Side-chain substitutions in a nanobody against an Enterococcus DUF3850 protein

Target, a DUF3850 domain-containing protein from Enterococcus sp. 9E7_DIV0242: MSLTKKLGERRVHQLKTDPEWFKDARRGVKKFEIRSNDRDFCKGDIVILEEYNRETKEYSGESIIVEVIYICDFEQKHNNIVFGFEKLYHCTGLTAI

Starting nanobody, the first working design: QVQLQESGGGLVQAGGSLRLSCAASAAGYSVLLMGWYRQAPGKERAAAAAATDSGSTSAADSVKGRFTISRDNAKNTVYLQMNSLKPEDTAVYYCAAIVKGSGSRFYWGQGTQVTVSS

Modelled complex:
């Protein structure tokens, strides 16, 4: 995509999410993430939260797609950031690759 | 290289119906999700409905039971059947897609106007 055709395009990040936190995000109760800022998260980015069980090392196949609406690094340790999000969709079958 | 082509908007009386279409030109890529946002005058964009490549669908509470989303994976085309339209449904409706390539990207189109008169 050329620079002149970036209108209407957003970066997408895929993040593993513990089942417990995924459940709260799916329900609309949890509206933020605390993550290492290794992705240069920006307001307007799209994040796919992928339910992942670290014990079984498997994805459930469930995903929540969110838009980043707020960024904060105030008083965070170790290059961490907090981003706030709005849930867009709850989806199944998005964990391909 | 990815283009979204919306159609089907227009003017309709309250209680009426419209069918929106959006085709994605994304040959050689997986289109993971296609869906619709809408933005009413003076308001932020809000998700309306979406469909995944596996056939899972979602819809905003404000449109459940009135709007039905469907998707033709062979054509990379999504449809939004909008029934029992209300003046509150007046908005620009944007097609949206998540496309998997060397990196995933989210695209949205230029929009189609839906106007519901009372």
């Amino acid at each position: 995509m050329s620079l002149t055709k970036k209108l209407g395009e957003r970066r997408v990040h895929q993040l593993k999410t513990d089942p417990e936190w995924f459940k709260d995000a799916r329900r609309g109760v949890k509206k933020f993430e605390i993550r290492s800022n290794d992705r240069d998260f920006c307001k307007g980015d799209i994040v796919i939260l992928e339910e992942y069980n670290r014990e079984t090392k498997e994805y459930s196949g469930e995903s929540i797609i969110v838009e980043v609406i707020y960024i904060c690094d105030f008083e965070q340790k170790h290059n961490n950031i907090v981003f706030g999000f709005e849930k867009l969709y709850h989806c199944t079958g998005l964990t391909a690759i | 290289q990815v283009q979204l082509q919306e159609s089907g908007g227009g003017l309709v009386q309250a209680g009426g119906s419209l069918r929106l279409s959006c085709a994605a030109s994304a040959a050689g890529y997986s289109v993971l999700l296609m869906g619709w946002y809408r933005q009413a005058p003076g308001k932020e964009r809000a998700a309306a409905a979406a469909a995944t490549d596996s056939g899972s669908t979602s819809a905003a509470d404000s449109v459940k039971g009135r709007f039905t989303i469907s998707r033709d994976n062979a054509k990379n085309t999504v449809y939004l059947q909008m029934n029992s339209l209300k003046p509150e449904d007046t908005a620009v409706y944007y097609c949206a897609a998540i496309v998997k390539g060397s990196g995933s990207r989210f695209y949205w189109g230029q929009g189609t106007q839906v106007t519901v008169s009372s």

Residues are numbered sequentially along each chain, not by an antibody scheme. All structures and binding outcomes here are computed, and none has been measured.

The site consists of target strands and adjoining loops. The nanobody's CDR3 and the framework after it run alongside target Gly8 to Val12, pairing backbone to backbone. Nearby, CDR1, CDR2 and other framework residues rest against target Leu88, Tyr89 and Cys91.

1. Problem: What happens when binder Leu33, in CDR1, is changed to Phe? Solution: The candidate ranks worse. Leucine lies against target Tyr89, whereas with phenylalanine no reliable complex is predicted. Both are hydrophobic, so the larger, rigid ring may be a poor fit. Leu33 stays.

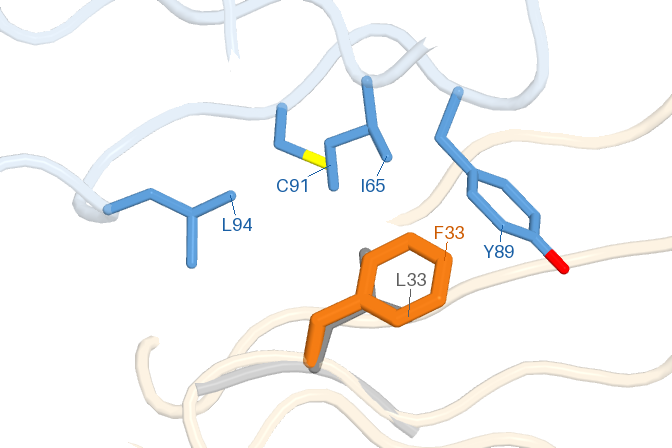
Leu33 to Phe, overlaid on the earlier pose near target Ile65, Tyr89, Cys91 and Leu94, with the old side chain gray, the new one orange and target residues blue. Each close-up shows one of several predicted models, with close polar atoms joined by dashes; the text follows the consensus of the predictions, so the two can differ.

2. Problem: How does Gly103 to Pro, in the binder's CDR3, fare? Solution: Predicted binding is about the same. Neither residue keeps a lasting contact with the target. Proline restricts the backbone and the pose shifts, but to no net benefit, so glycine remains.

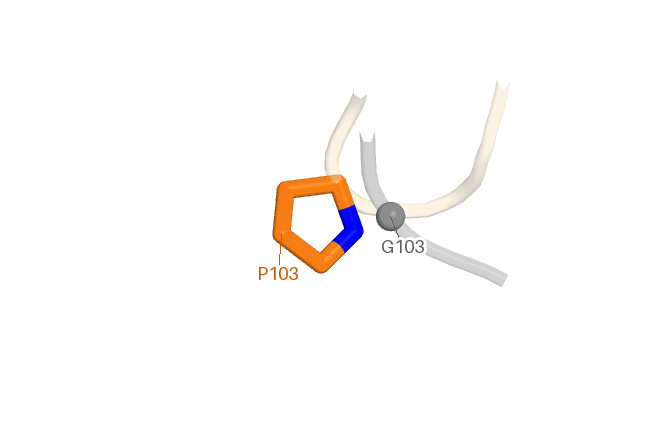
Gly103 to Pro, with the old binder overlaid on the new pose and no target residue near enough to draw.

3. Problem: What follows from binder Leu33 to Gly? Solution: Computed binding goes down. Glycine has no side chain to set against target Tyr89, and the binder's placement becomes uncertain. With both a larger and a smaller residue ranking worse, leucine's size seems to matter, and it is retained.

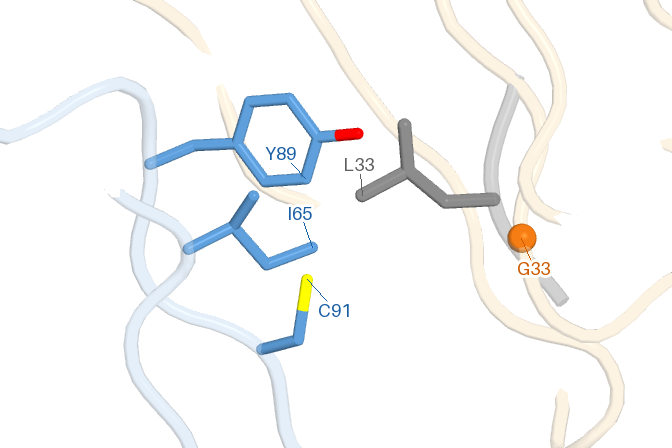
Leu33 to Gly, near target Ile65, Tyr89 and Cys91.

4. Problem: What does Ser56 to Asn do in the binder's CDR2? Solution: Predicted affinity hardly moves. Serine only grazes target Thr92, while the longer asparagine rests on it and hydrogen-bonds to its backbone. The new bond may merely replace one with water. The substitution is not kept.

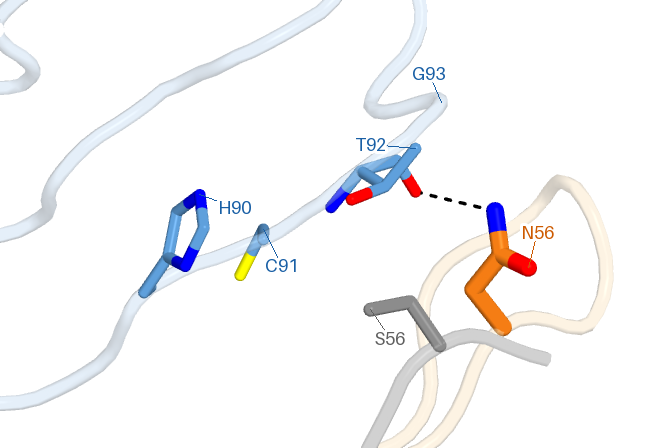
Ser56 to Asn, beside target His90, Cys91, Thr92 and Gly93.

5. Problem: How does the design respond to binder Phe106 to Asp, in CDR3? Solution: Predicted binding is weaker. Phenylalanine pairs its backbone with target Arg10 and lies against Arg10 and Ile46. Aspartate might seem a partner for arginine, but it yields no dependable pose, perhaps because a short, charged group cannot replace the ring against Ile46. Phe106 stays.

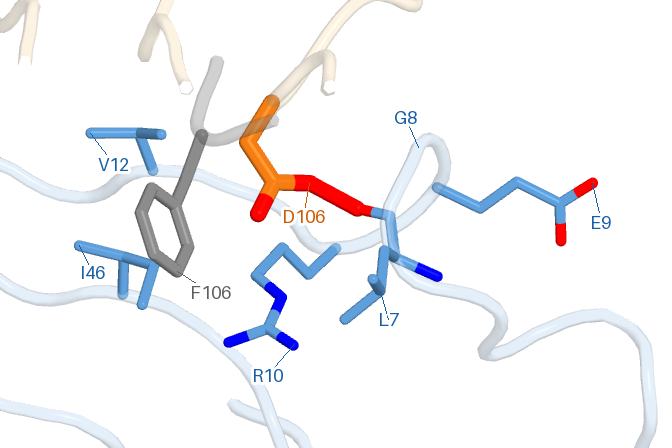
Phe106 to Asp, near target Glu9, Arg10, Val12 and Ile46.

6. Problem: What is the effect of binder Thr52 to Tyr, in CDR2? Solution: Predicted affinity falls. The compact threonine sits against target Cys91, and with tyrosine the arrangement of the chains is left in doubt. There is probably too little room for a ring, and threonine is retained.

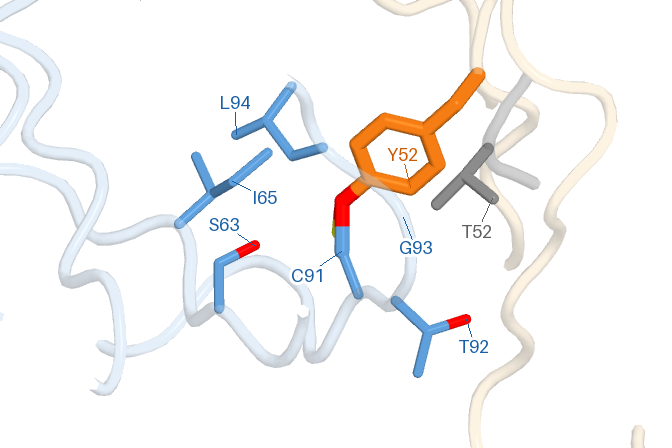
Thr52 to Tyr, near target Cys91, Thr92, Gly93 and Leu94.

7. Problem: Where does binder Phe106 to Trp rank? Solution: It ranks worse. Tryptophan preserves aromatic character, yet no trustworthy complex emerges. The space by target Arg10 and Ile46 appears to select for shape as well as hydrophobicity, so phenylalanine stays.

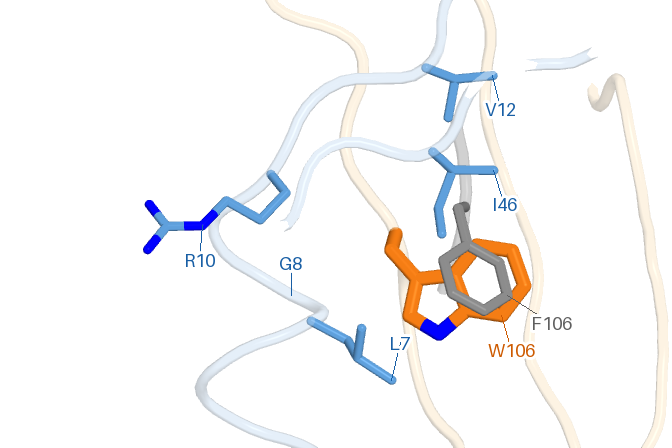
Phe106 to Trp, near target Arg10, Val12 and Ile46.

8. Problem: What comes of binder Lys100 to Gln, in CDR3? Solution: Computed binding is essentially unchanged. Both side chains lean on target Ile97, which suggests that the positive charge contributes little here. The working design keeps lysine.

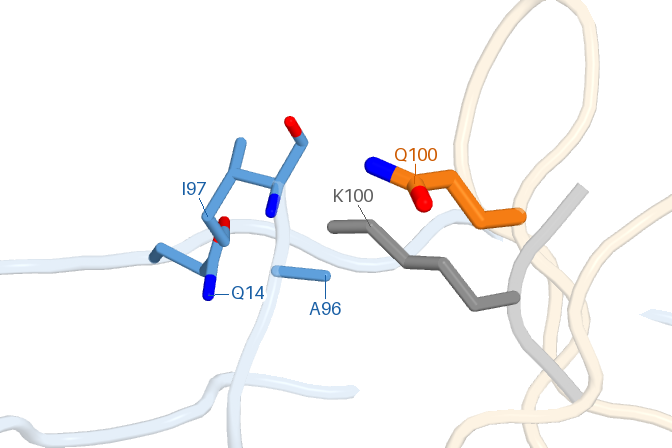
Lys100 to Gln, near target Gln14, Ala96 and Ile97.

9. Problem: What happens with binder Asp53 to Pro, in CDR2? Solution: Predicted affinity rises sharply. Either residue only brushes target Gly93, so the local contacts do not explain the gain. Elsewhere, binder Val2, Leu4 and Tyr107 now close around target Leu7. Proline may stiffen CDR2 and help the whole nanobody settle differently. Pro53 joins the working design.

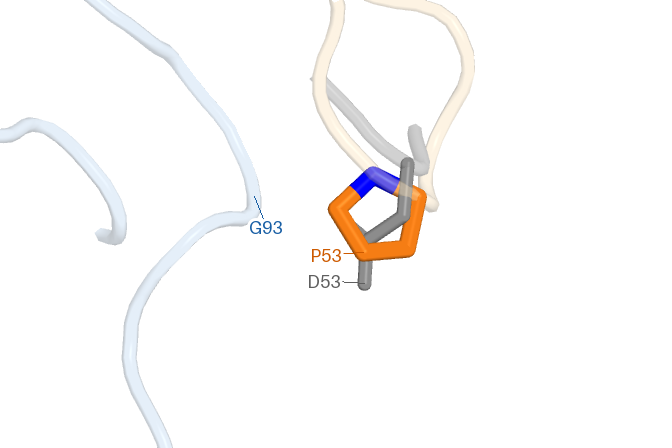
Asp53 to Pro, beside target Gly93.

10. Problem: With Pro53 in place, how does binder Thr52 to Trp fare? Solution: The candidate ranks far worse. Threonine now touches target Cys91 and Gly93 and hydrogen-bonds to the backbone of Thr92, while tryptophan leaves the binder without a well-defined position. As with tyrosine, bulk is the likely obstacle. Thr52 stays.

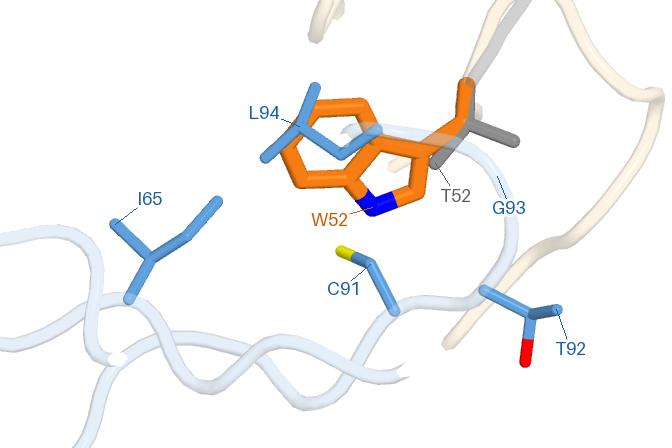
Thr52 to Trp, overlaid on the earlier pose near target Cys91, Thr92, Gly93 and Leu94.

11. Problem: What does binder Ser58 to Asn, in CDR2, do? Solution: Computed binding goes down steeply. Asparagine forms a hydrogen bond to the backbone of target His90 but gives up serine's contact with Tyr89. That loss may contribute, though the exchange hardly accounts for so large a drop. The substitution is discarded.

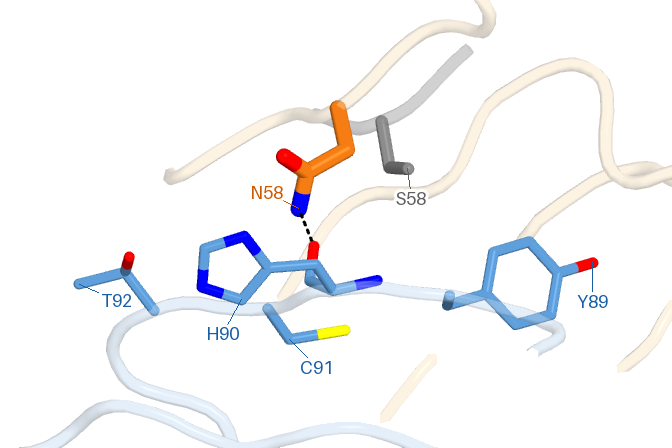
Ser58 to Asn, near target Tyr89, His90, Cys91 and Thr92.

12. Problem: How does binder Ser30 to Lys, in CDR1, compare? Solution: It ranks about level with the working design. Serine has no persistent partner, whereas lysine reaches target Ile97, and binder Tyr37 regains contact with target Leu88. These additions apparently count for little, and serine remains.

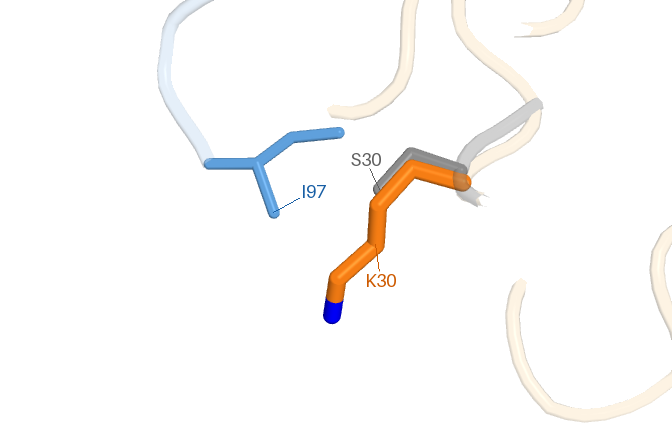
Ser30 to Lys, beside target Ile97.

13. Problem: What is the result of binder Ser58 to Asp? Solution: Predicted binding is stronger. Aspartate keeps serine's contact with target Tyr89, adds one with His90 and hydrogen-bonds to the His90 backbone. Binder Ser56 also gains a hydrogen bond to target Thr92. Asparagine bonded to the His90 backbone too, so that bond alone cannot be the reason. The fuller packing or the negative charge may make the difference. Asp58 is carried forward.

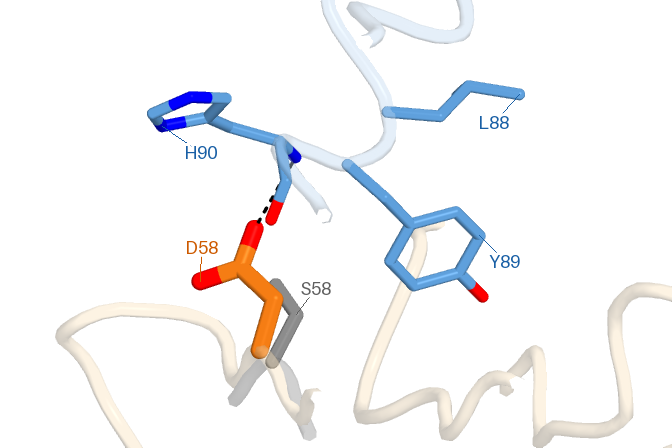
Ser58 to Asp, near target Leu88, Tyr89 and His90.

14. Problem: What follows from binder Met34 to Gln, in CDR1? Solution: Predicted affinity holds roughly steady. Neither residue engages the target consistently. Binder Leu33 loses touch with target Ile65 and Leu94, and binder Thr52 loses its bond to the target Thr92 backbone, without evident cost. Methionine is retained.

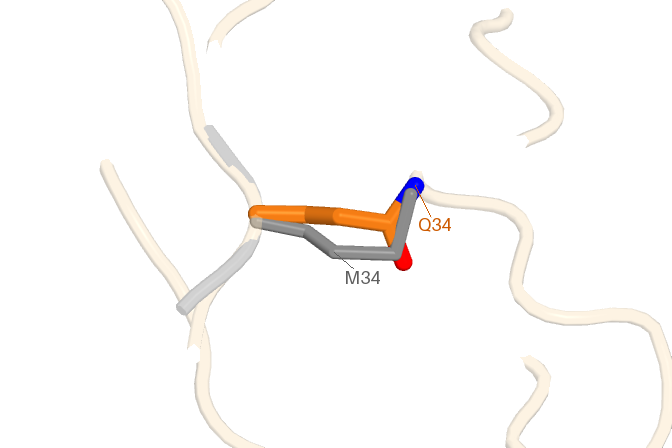
Met34 to Gln, with no target residue near enough to draw.

15. Problem: How does binder Phe106 to Lys fare? Solution: Predicted affinity decreases greatly. Phenylalanine holds its backbone pairing with target Arg10 and its contact with Ile46, but lysine gives no convincing pose. Since either charge and a larger ring all rank worse, the fit of the phenyl ring seems to be what counts. Phe106 stays.

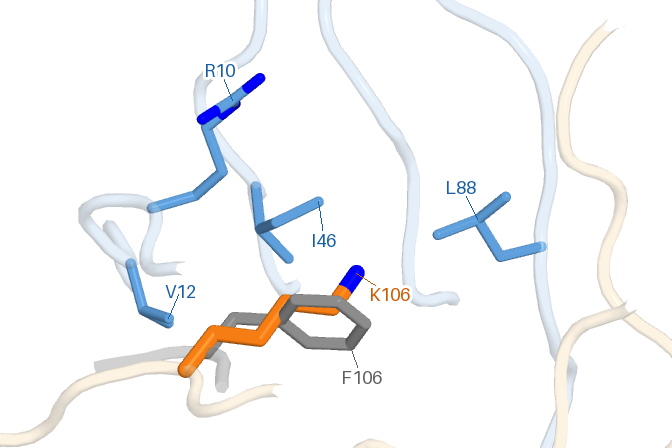
Phe106 to Lys, overlaid on the earlier pose near target Arg10, Val12, Ile46 and Leu88.

16. Problem: What happens with binder Leu33 to Glu? Solution: Predicted binding is much weaker. Leucine nestles among target Ile65, Tyr89 and Leu94, and glutamate retains only Ile65. Binder Val2, Leu4 and Tyr107 also let go of target Leu7. A new hydrogen bond from the binder Ala49 backbone to target Tyr89 and renewed packing of binder Phe106 on target Arg10 do not compensate. A carboxylate is probably costly in this nonpolar patch, and leucine remains.

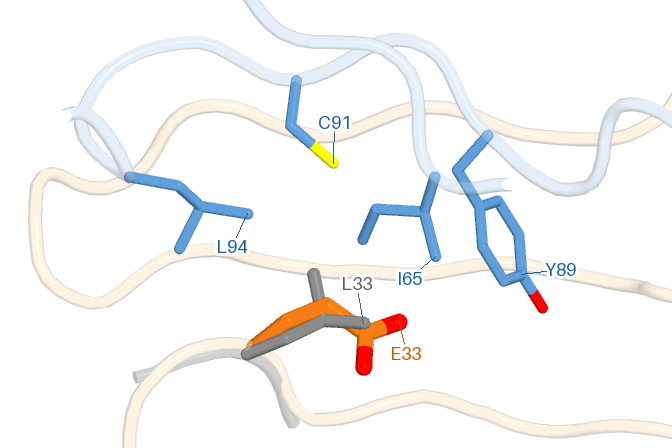
Leu33 to Glu, near target Ile65, Tyr89, Cys91 and Leu94.

17. Problem: What is the effect of binder Ser104 to Met, in CDR3? Solution: Computed binding goes up. Serine touches target Val12 and pairs with its backbone. With methionine that backbone bond is no longer seen, but the side chain extends across Val12 and Gln14. The broader packing of a long, flexible, nonpolar residue plausibly outweighs the loss. Met104 is kept.

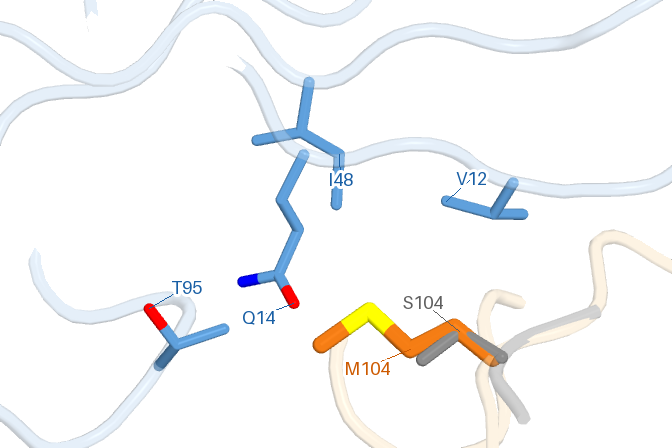
Ser104 to Met, near target Val12, Gln14, Ile48 and Thr95.

The best design overall combines Asp53 to Pro, Ser58 to Asp and Ser104 to Met. It ranks far better than the start, and its interface is predicted with confidence.

Final nanobody: QVQLQESGGGLVQAGGSLRLSCAASAAGYSVLLMGWYRQAPGKERAAAAAATPSGSTDAADSVKGRFTISRDNAKNTVYLQMNSLKPEDTAVYYCAAIVKGSGMRFYWGQGTQVTVSS

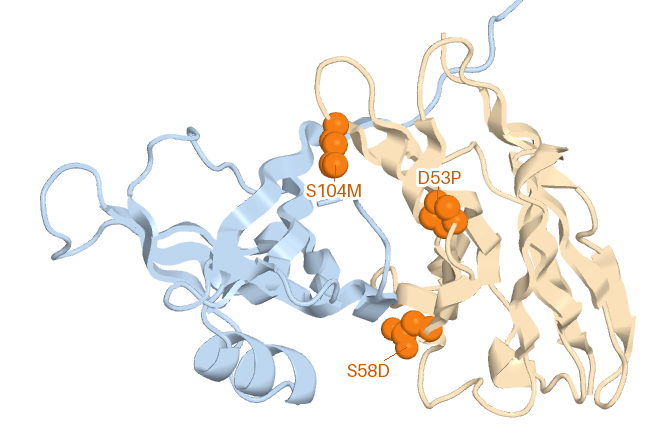
The final complex, with the target pale blue, the binder pale orange and the side chains that differ from the start as orange spheres.

Against this target, the predictions favor closely fitted nonpolar side chains combined with hydrogen bonds to the strand backbones. Binder Phe106 and Trp108 pair with target Arg10 and Gly8, and binder Arg105 forms a salt bridge with target Glu9. Binder Val2, Leu4 and Tyr107 cover target Leu7. Of the residues tried, position 106 prefers phenylalanine against target Ile46, position 33 prefers leucine against Tyr89 and Leu94, and position 104 prefers methionine over Val12 and Gln14.

In CDR2, the predictions favor proline at 53 and compact polar residues along the target strand: Thr52, Ser54 and Ser56 bonding to Thr92, and Asp58 to His90. Binder positions 30, 34, 100 and 103 are indifferent to the substitutions tried, as is 56 to asparagine. The choices to avoid are large rings at 52, asparagine at 58, and charge or a marked change of size at 33 or 106.